Editing a minibinder against a carboxymuconolactone decarboxylase family protein

The binder covers a largely helical surface where nonpolar side chains lie alongside lysine and arginine. That surface belongs to our target, a carboxymuconolactone decarboxylase family protein from Actinomycetes. Every structure and binding outcome here is computed, and nothing is measured.

Target sequence: MRTDRDAGRKIRLMMQGKKADTFEAIQRALDPEMFEWTEEFNFGTVWTRPGLDFDDRILIAITALAVQGGPIRNYLHGAIQAGIDPMRIHETLVMLTPYAGFSVAMDALQVWGDVVRSERRRGAIVDCPVEDIDLEYKKPT

Starting binder, 72 residues: SEVREILKEGVKEFLEQPESVREFIQFLRRLKAENPDPKISAQIDKFLDLVRGAALGQPGSLNDLEDFLAEQ

Here is the predicted structure of the unmutated complex.
């Protein structure tokens, strides 16, 4: 029952969208079995369990990665693409502060700010308290 | 800049052949080591982070790579 490839592919497509085949090619180039475990086990078995909503699983995954210093940028883009309320994402990262410390929370919020601004530049509506700023570095002259 | 155009070409090649991910990572690291410009270095760090996440099978997109190709 941990090998439902179709269910796993469906979950992965919800978050990777048009890039799903590209992500597969990247992972298979590094190790084909790791891709199969990702599709069949991570998404096909763990993410399909009853008792926890899809949105909640994303917020938990982002939280766990942020605390352990793992990459969160792809997950944050995927959460916006999956239609998760950006305010919920923002408040989840703020919640890191009292339990994982200010530096962990501020680092995560900095990445979140970059992601939000990038998505807004693409025309996405990302309604949360991240200010639009000019992120281009310009040397004084 | 010349380095910015070299980076764009490498990103384009990677997106066309994503199975070349190891070569792309090596290219990014080499270009960063040879280039002290903080803006280029920050851009490379972002791309390494995105590729690392994709290599770990994370959901998400590589939109920032495509957006970079479309910039002037």
């Amino acid at each position: 029952m941990r090998t439902d490839r179709d269910a796993g592919r469906k979950i992965r497509l919800m978050m990777q969208g048009k890039k799903a085949d590209t992500f597969e090619a990247i992972q298979r180039a590094l190790d084909p079995e790791m891709f199969e475990w990702t599709e069949e086990f991570n998404f096909g078995t763990v993410w399909t369990r009853p008792g926890l909503d899809f949105d909640d699983r994303i917020l938990i995954a982002i939280t766990a990665l942020a605390v352990q210093g793992g990459p969160i940028r792809n997950y944050l883009h995927g959460a916006i693409q999956a239609g998760i309320d950006p305010m919920r994402i923002h408040e989840t990262l703020v919640m890191l502060t009292p339990y994982a410390g200010f530096s962990v929370a501020m680092d995560a919020l900095q990445v979140w700010g970059d992601v939000v601004r990038s998505e807004r530049r693409r025309g996405a509506i990302v309604d949360c308290p991240v200010e639009d700023i000019d992120l281009e570095y310009k040397k004084p002259t | 800049s010349e380095v910015r155009e070299i980076l764009k070409e490498g990103v384009k090649e990677f997106l066309e052949q994503p199975e070349s991910v190891r070569e792309f990572i090596q290219f990014l690291r080499r270009l960063k080591a040879e280039n002290p410009d903080p803006k280029i270095s920050a851009q490379i760090d972002k791309f390494l982070d995105l590729v690392r996440g994709a290599a770990l099978g994370q959901p998400g997109s590589l939109n920032d790579l495509e957006d970079f190709l479309a910039e002037q």

Each mutant is compared with the parent sequence, the best design so far, and its edits carry forward only if it does better. Edited positions always belong to the binder.

Q: Does Q58->D improve predicted recognition of the target?

A: No, predicted recognition worsens sharply. Q58, in the loop before the binder's fourth helix, lies against target P71 and Y75 and forms hydrogen bonds involving Q16 and P71. Aspartate is shorter and charged, so it may be unable to fill that role in this setting. The mutant has no reliable placement.

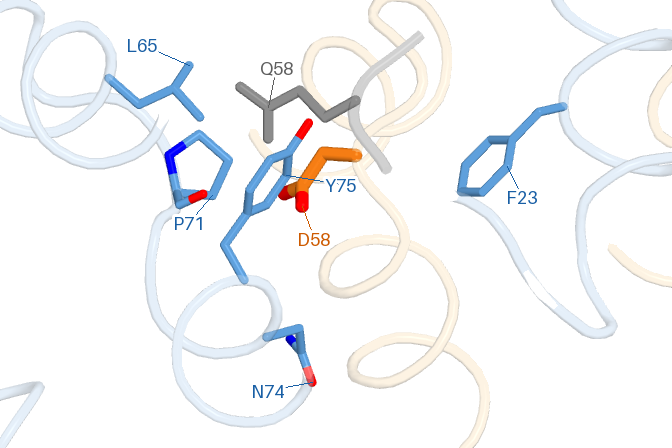
Q58->D near target P71, N74 and Y75, with the old side chain gray, the new one orange and target residues blue. These views use one predicted model apiece and draw its polar contacts as dashes; some don't hold up in repeat predictions, and the text doesn't count them.

Q: How does the mutant with R52->E and D67->M compare with the parent sequence in predicted affinity?

A: It falls short. R52, in the third helix, rests against target P71, while D67, in the fourth, forms a salt bridge with target R122. Methionine cannot keep that charge pairing, but either edit could explain why the binding mode becomes uncertain.

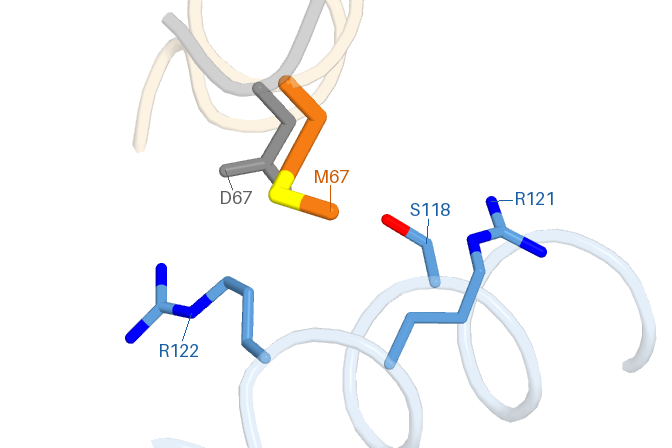
D67->M near target S118, R121 and R122.

Q: If I introduce G53->M and A55->I, does predicted binding go down?

A: Yes, it drops steeply. Both small residues sit in the third helix, G53 grazing target P71 and N74, and A55 grazing I26, Q27 and L30. Light contact need not mean spare room, and added bulk may prevent a close approach. No dependable complex emerges.

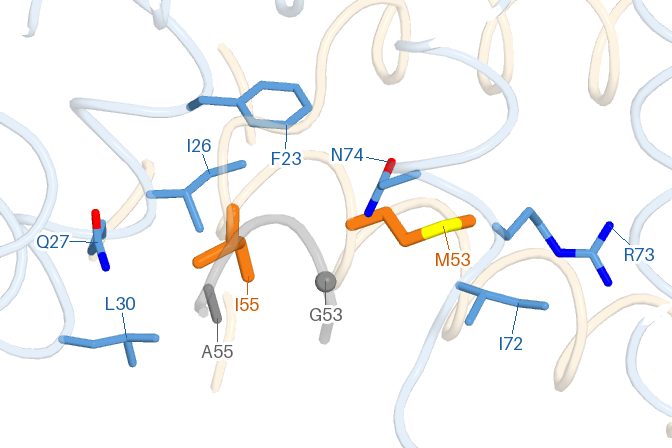
G53->M and A55->I laid onto the parent's pose near target I26, L30 and N74.

Q: Do R22->W and D49->N improve predicted recognition?

A: No, it becomes much worse, with no clear docking position. Binder R22, in the second helix, lies against target L30 and hydrogen bonds to the backbone of A29 and L30. D49, in the third, pairs with target R73. Tryptophan lacks arginine's flexible donor group and asparagine lacks charge, so either loss could matter.

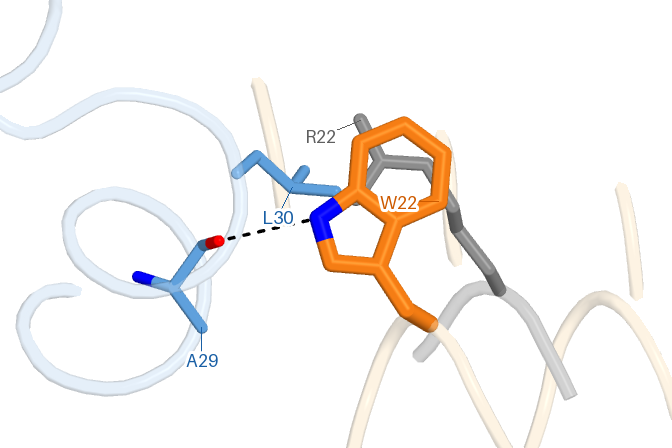
R22->W beside target A29 and L30.

Q: How does the mutant with A54->S and E66->L compare in predicted affinity?

A: It falls far short of the parent sequence. A54, in the third helix, nestles against target F23 and I26, and E66, in the fourth, pairs with target K19. The edits put a hydroxyl in a greasy spot and remove a complementary charge. Both are plausible costs, and the pose is left unresolved.

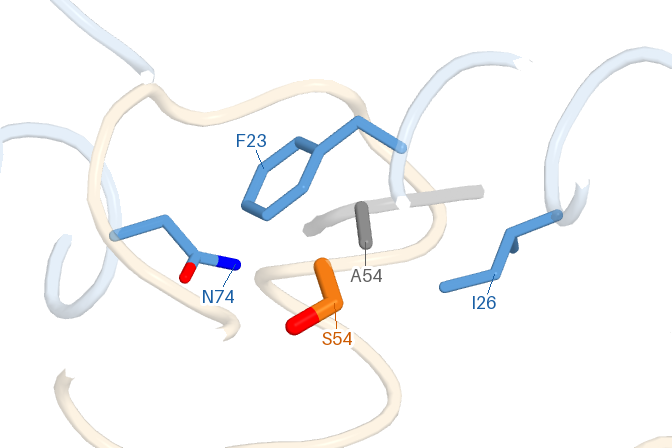
A54->S laid onto the parent's pose near target F23, I26 and N74.

Q: If I introduce V21->I and S61->H, does predicted binding go down?

A: Yes, it drops. V21, in the second helix, meets target I26 and L30, while S61, in the fourth, skims F23, N74, H77 and Q81. Both replacements are larger and may crowd the interface, though without a trustworthy pose neither can be singled out.

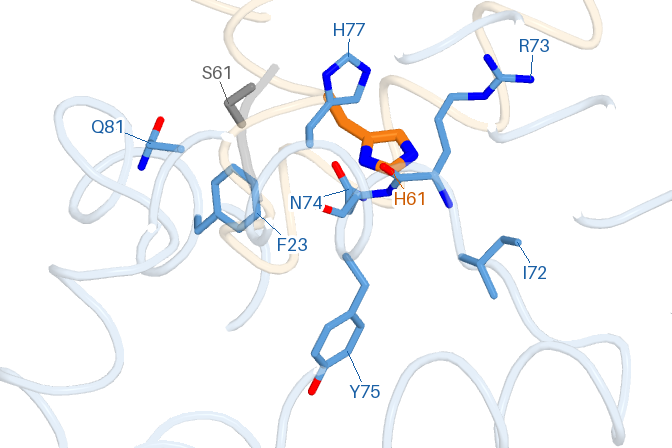
S61->H laid onto the parent's pose near target F23, N74, H77 and Q81.

Q: Does L62->M improve predicted recognition?

A: No, it worsens greatly, and the binder finds no convincing placement. L62, in the fourth helix, leans on target F23. Methionine is also nonpolar but is unbranched and more flexible, which suggests that leucine's shape matters here.

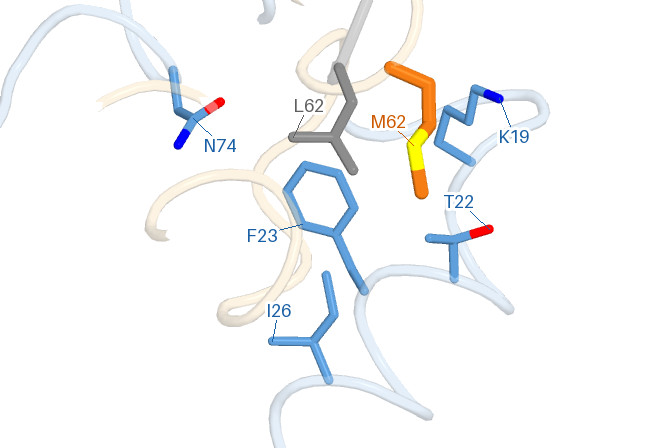
L62->M laid onto the parent's pose near target K19, T22 and F23.

Q: How does the mutant with E19->M and A55->M compare in predicted affinity?

A: It falls well short. Binder E19, in the loop after the first helix, only brushes target A25 and A29, and A55 lies lightly against I26, Q27 and L30. The mutant has no settled pose. Crowding at position 55 is again possible, but the edit at 19 could contribute.

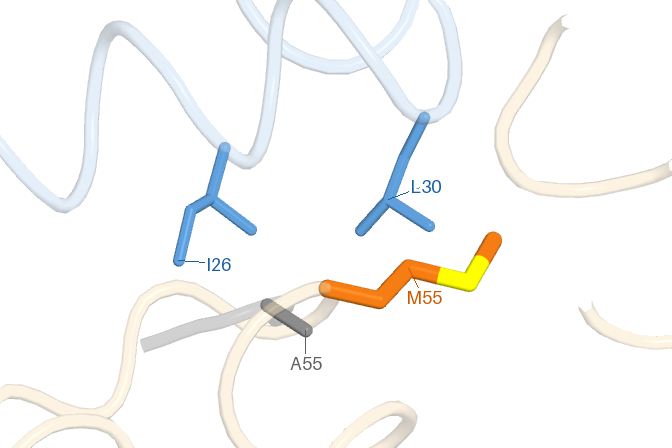
A55->M beside target I26 and L30.

Q: If I introduce R52->S and A55->I, does predicted binding go down?

A: Yes, heavily, and the docking is unreliable. Serine may be too short to preserve R52's contact with target P71, while isoleucine adds bulk near I26 and L30. Each enlargement of A55 has fared badly, though always alongside another edit.

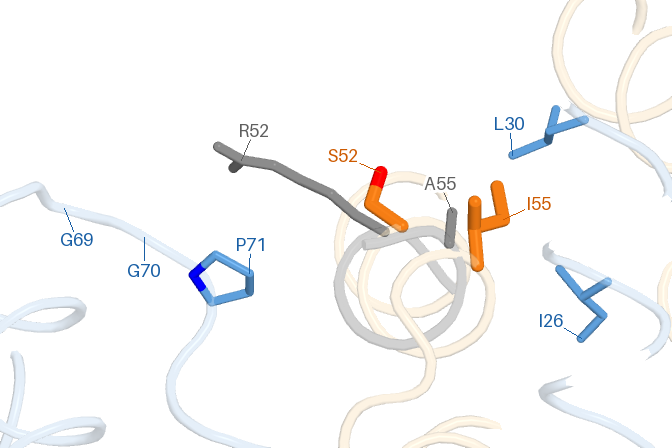
R52->S and A55->I near target I26, L30 and P71.

Q: Do Q58->D and P59->L improve predicted recognition?

A: Yes, it improves greatly, and this mutant becomes the parent sequence. The binder shifts on the target. D58 gives up glutamine's contacts to lie against target R73 and N74, forming a salt bridge with R73. At the start of the fourth helix, P59 had touched target M15, F43 and Y75, whereas L59 settles among Q16, K19, F23, H77 and Q81.

Elsewhere, binder P18 gains contact with target I26, L62 with K19, and the L56 backbone hydrogen bonds to N74. Binder K39 loses its salt bridge with target E136, and K46 leaves both R73 and the like-charged R121.

Since Q58->D alone does poorly, it evidently needs P59->L. Leucine offers a larger nonpolar side chain and frees the backbone from proline's ring, which may permit the new pose. It is not tested alone.

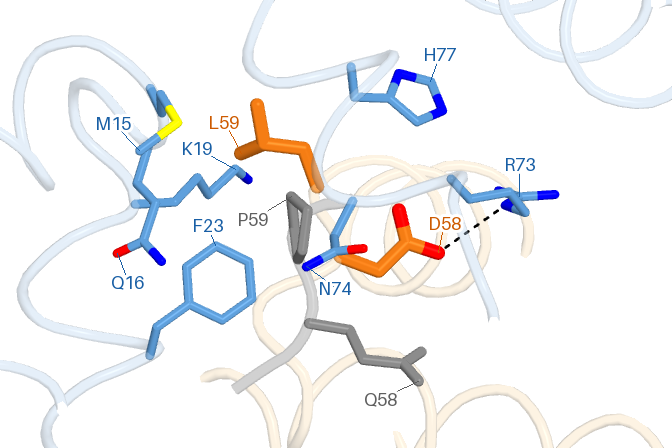
Q58->D and P59->L, with the binders superimposed, near target Q16, K19, F23, R73, N74 and H77.

Q: How does the D58->E mutant compare with the parent sequence in predicted affinity?

A: It falls far short, with no credible pose. Glutamate keeps the charge that pairs with target R73 but adds a methylene group. The fit against R73 and N74 therefore seems to depend on length as well as charge.

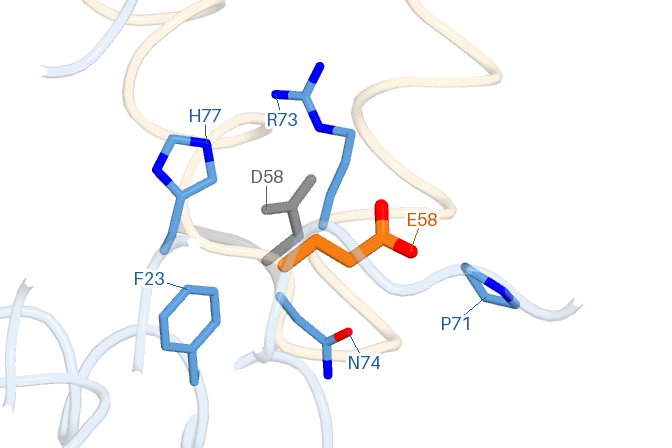
D58->E laid onto the parent's pose near target R73, N74 and H77.

Q: If I introduce E66->D, does predicted binding go down?

A: Yes, it drops sharply. E66 now forms salt bridges with target K19 and R122, while D66 keeps only K19, probably for lack of reach. Binder L59 also loses contact with target Q16, and a new hydrogen bond from D58 to the N74 backbone does not appear to compensate.

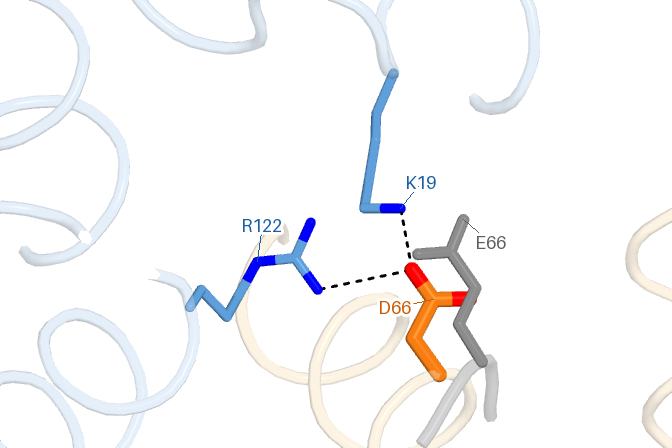
E66->D near target K19 and R122.

Q: Do E19->F and L62->Y improve predicted recognition?

A: No, it is much worse, and the binding mode is unclear. Binder E19 remains at the fringe near target A25 and A29, while L62 fits against target K19, T22 and F23. Tyrosine may be too bulky for that space, although the edits cannot be separated.

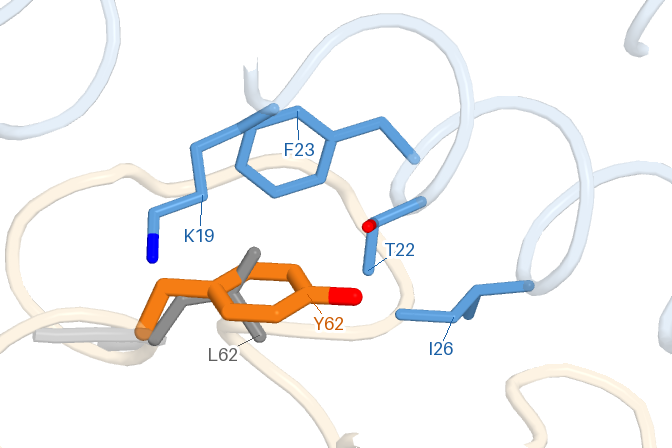
L62->Y laid onto the parent's pose near target K19, T22 and F23.

Q: How does the mutant with G60->Y and D67->Q compare in predicted affinity?

A: It falls far below the parent sequence. G60, in the fourth helix, passes close to target R73 and H77, where a ring may not fit. Glutamine at 67 removes the charge paired with target R122. Either could account for the lack of a well-defined complex.

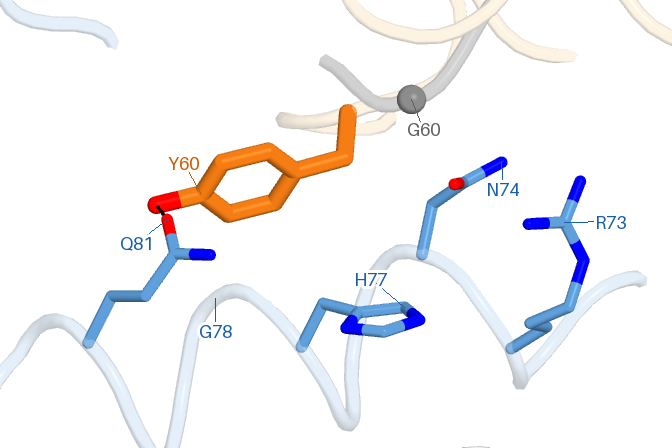
G60->Y near target R73, H77 and Q81.

Q: If I introduce E19->V and E66->T, does predicted binding go down?

A: Yes, by a wide margin, and no firm pose remains. Threonine is short and neutral, so it cannot replace E66's salt bridges to target K19 and R122. That fits the other results at 66, though losing binder E19, near target A25 and A29, may also count.

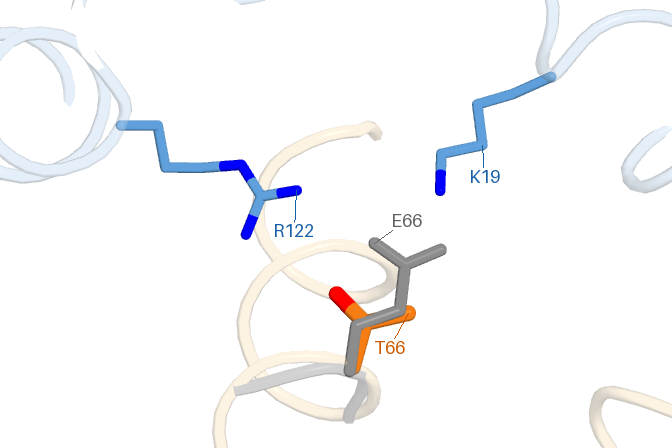
E66->T laid onto the parent's pose near target K19 and R122.

Q: Does L62->N improve predicted recognition?

A: No, it worsens greatly, leaving the placement in doubt. Asparagine puts a polar amide where leucine meets target K19, T22 and F23. Together with the methionine and tyrosine mutants, this suggests a need for both leucine's shape and its nonpolar surface.

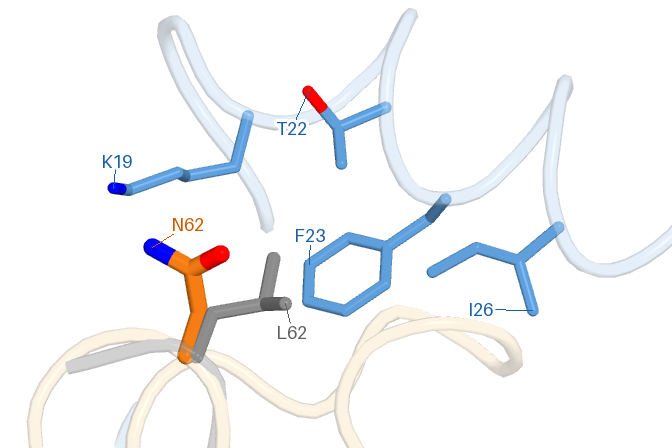
L62->N laid onto the parent's pose near target K19, T22 and F23.

Q: How does the N63->Y mutant compare in predicted affinity?

A: It far outperforms the parent sequence and replaces it. N63, in the fourth helix, touches target R122. Tyrosine keeps that contact and also reaches H77. Aromatic rings sit well against arginine and histidine, so the broader contact probably explains the gain.

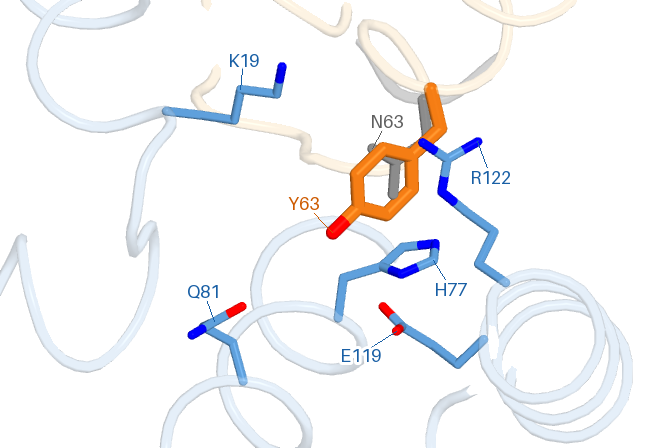
N63->Y near target H77, E119 and R122.

The best design overall carries Q58->D, P59->L and N63->Y. It is predicted to bind far better than the starting binder, and its modelled interface is well defined.

Final binder: SEVREILKEGVKEFLEQPESVREFIQFLRRLKAENPDPKISAQIDKFLDLVRGAALGDLGSLYDLEDFLAEQ

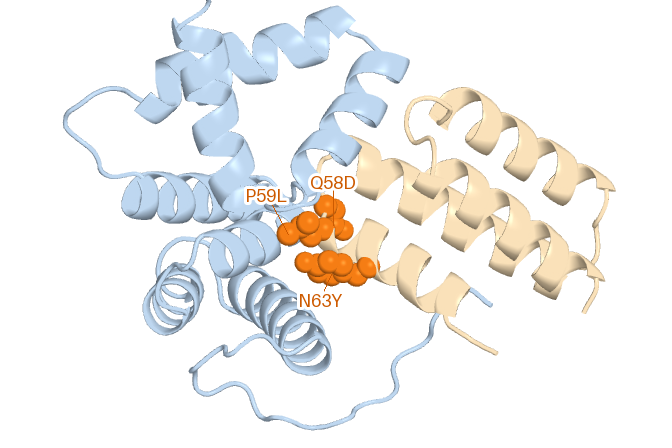
The final complex, with the target pale blue, the binder pale orange and side chains that differ from the start as orange spheres.

For this target, the predictions favor an interface built around the binder's fourth helix and the loop before it. They favor leucines at 59 and 62 against target F23 and its neighbors, and tyrosine at 63 against H77 and R122. The target's basic residues suit acids of the proper length: aspartate at 58 for R73, provided L59 accompanies it, and glutamate at 66 for K19 and R122. Binder D64 and D67 also pair with R73 and R122, respectively, although neither is tested alone.

Away from that helix, binder F14, P18, V21 and R22 cover the patch around target I26 and L30, while the backbones of A55 and L56 hydrogen bond to Q27 and N74. The predictions argue against replacing L62, lengthening D58 or shortening E66. More tentatively, since the evidence comes from paired edits, they discourage neutralizing the interface acids or adding bulk at 53, 55, 60 and 61.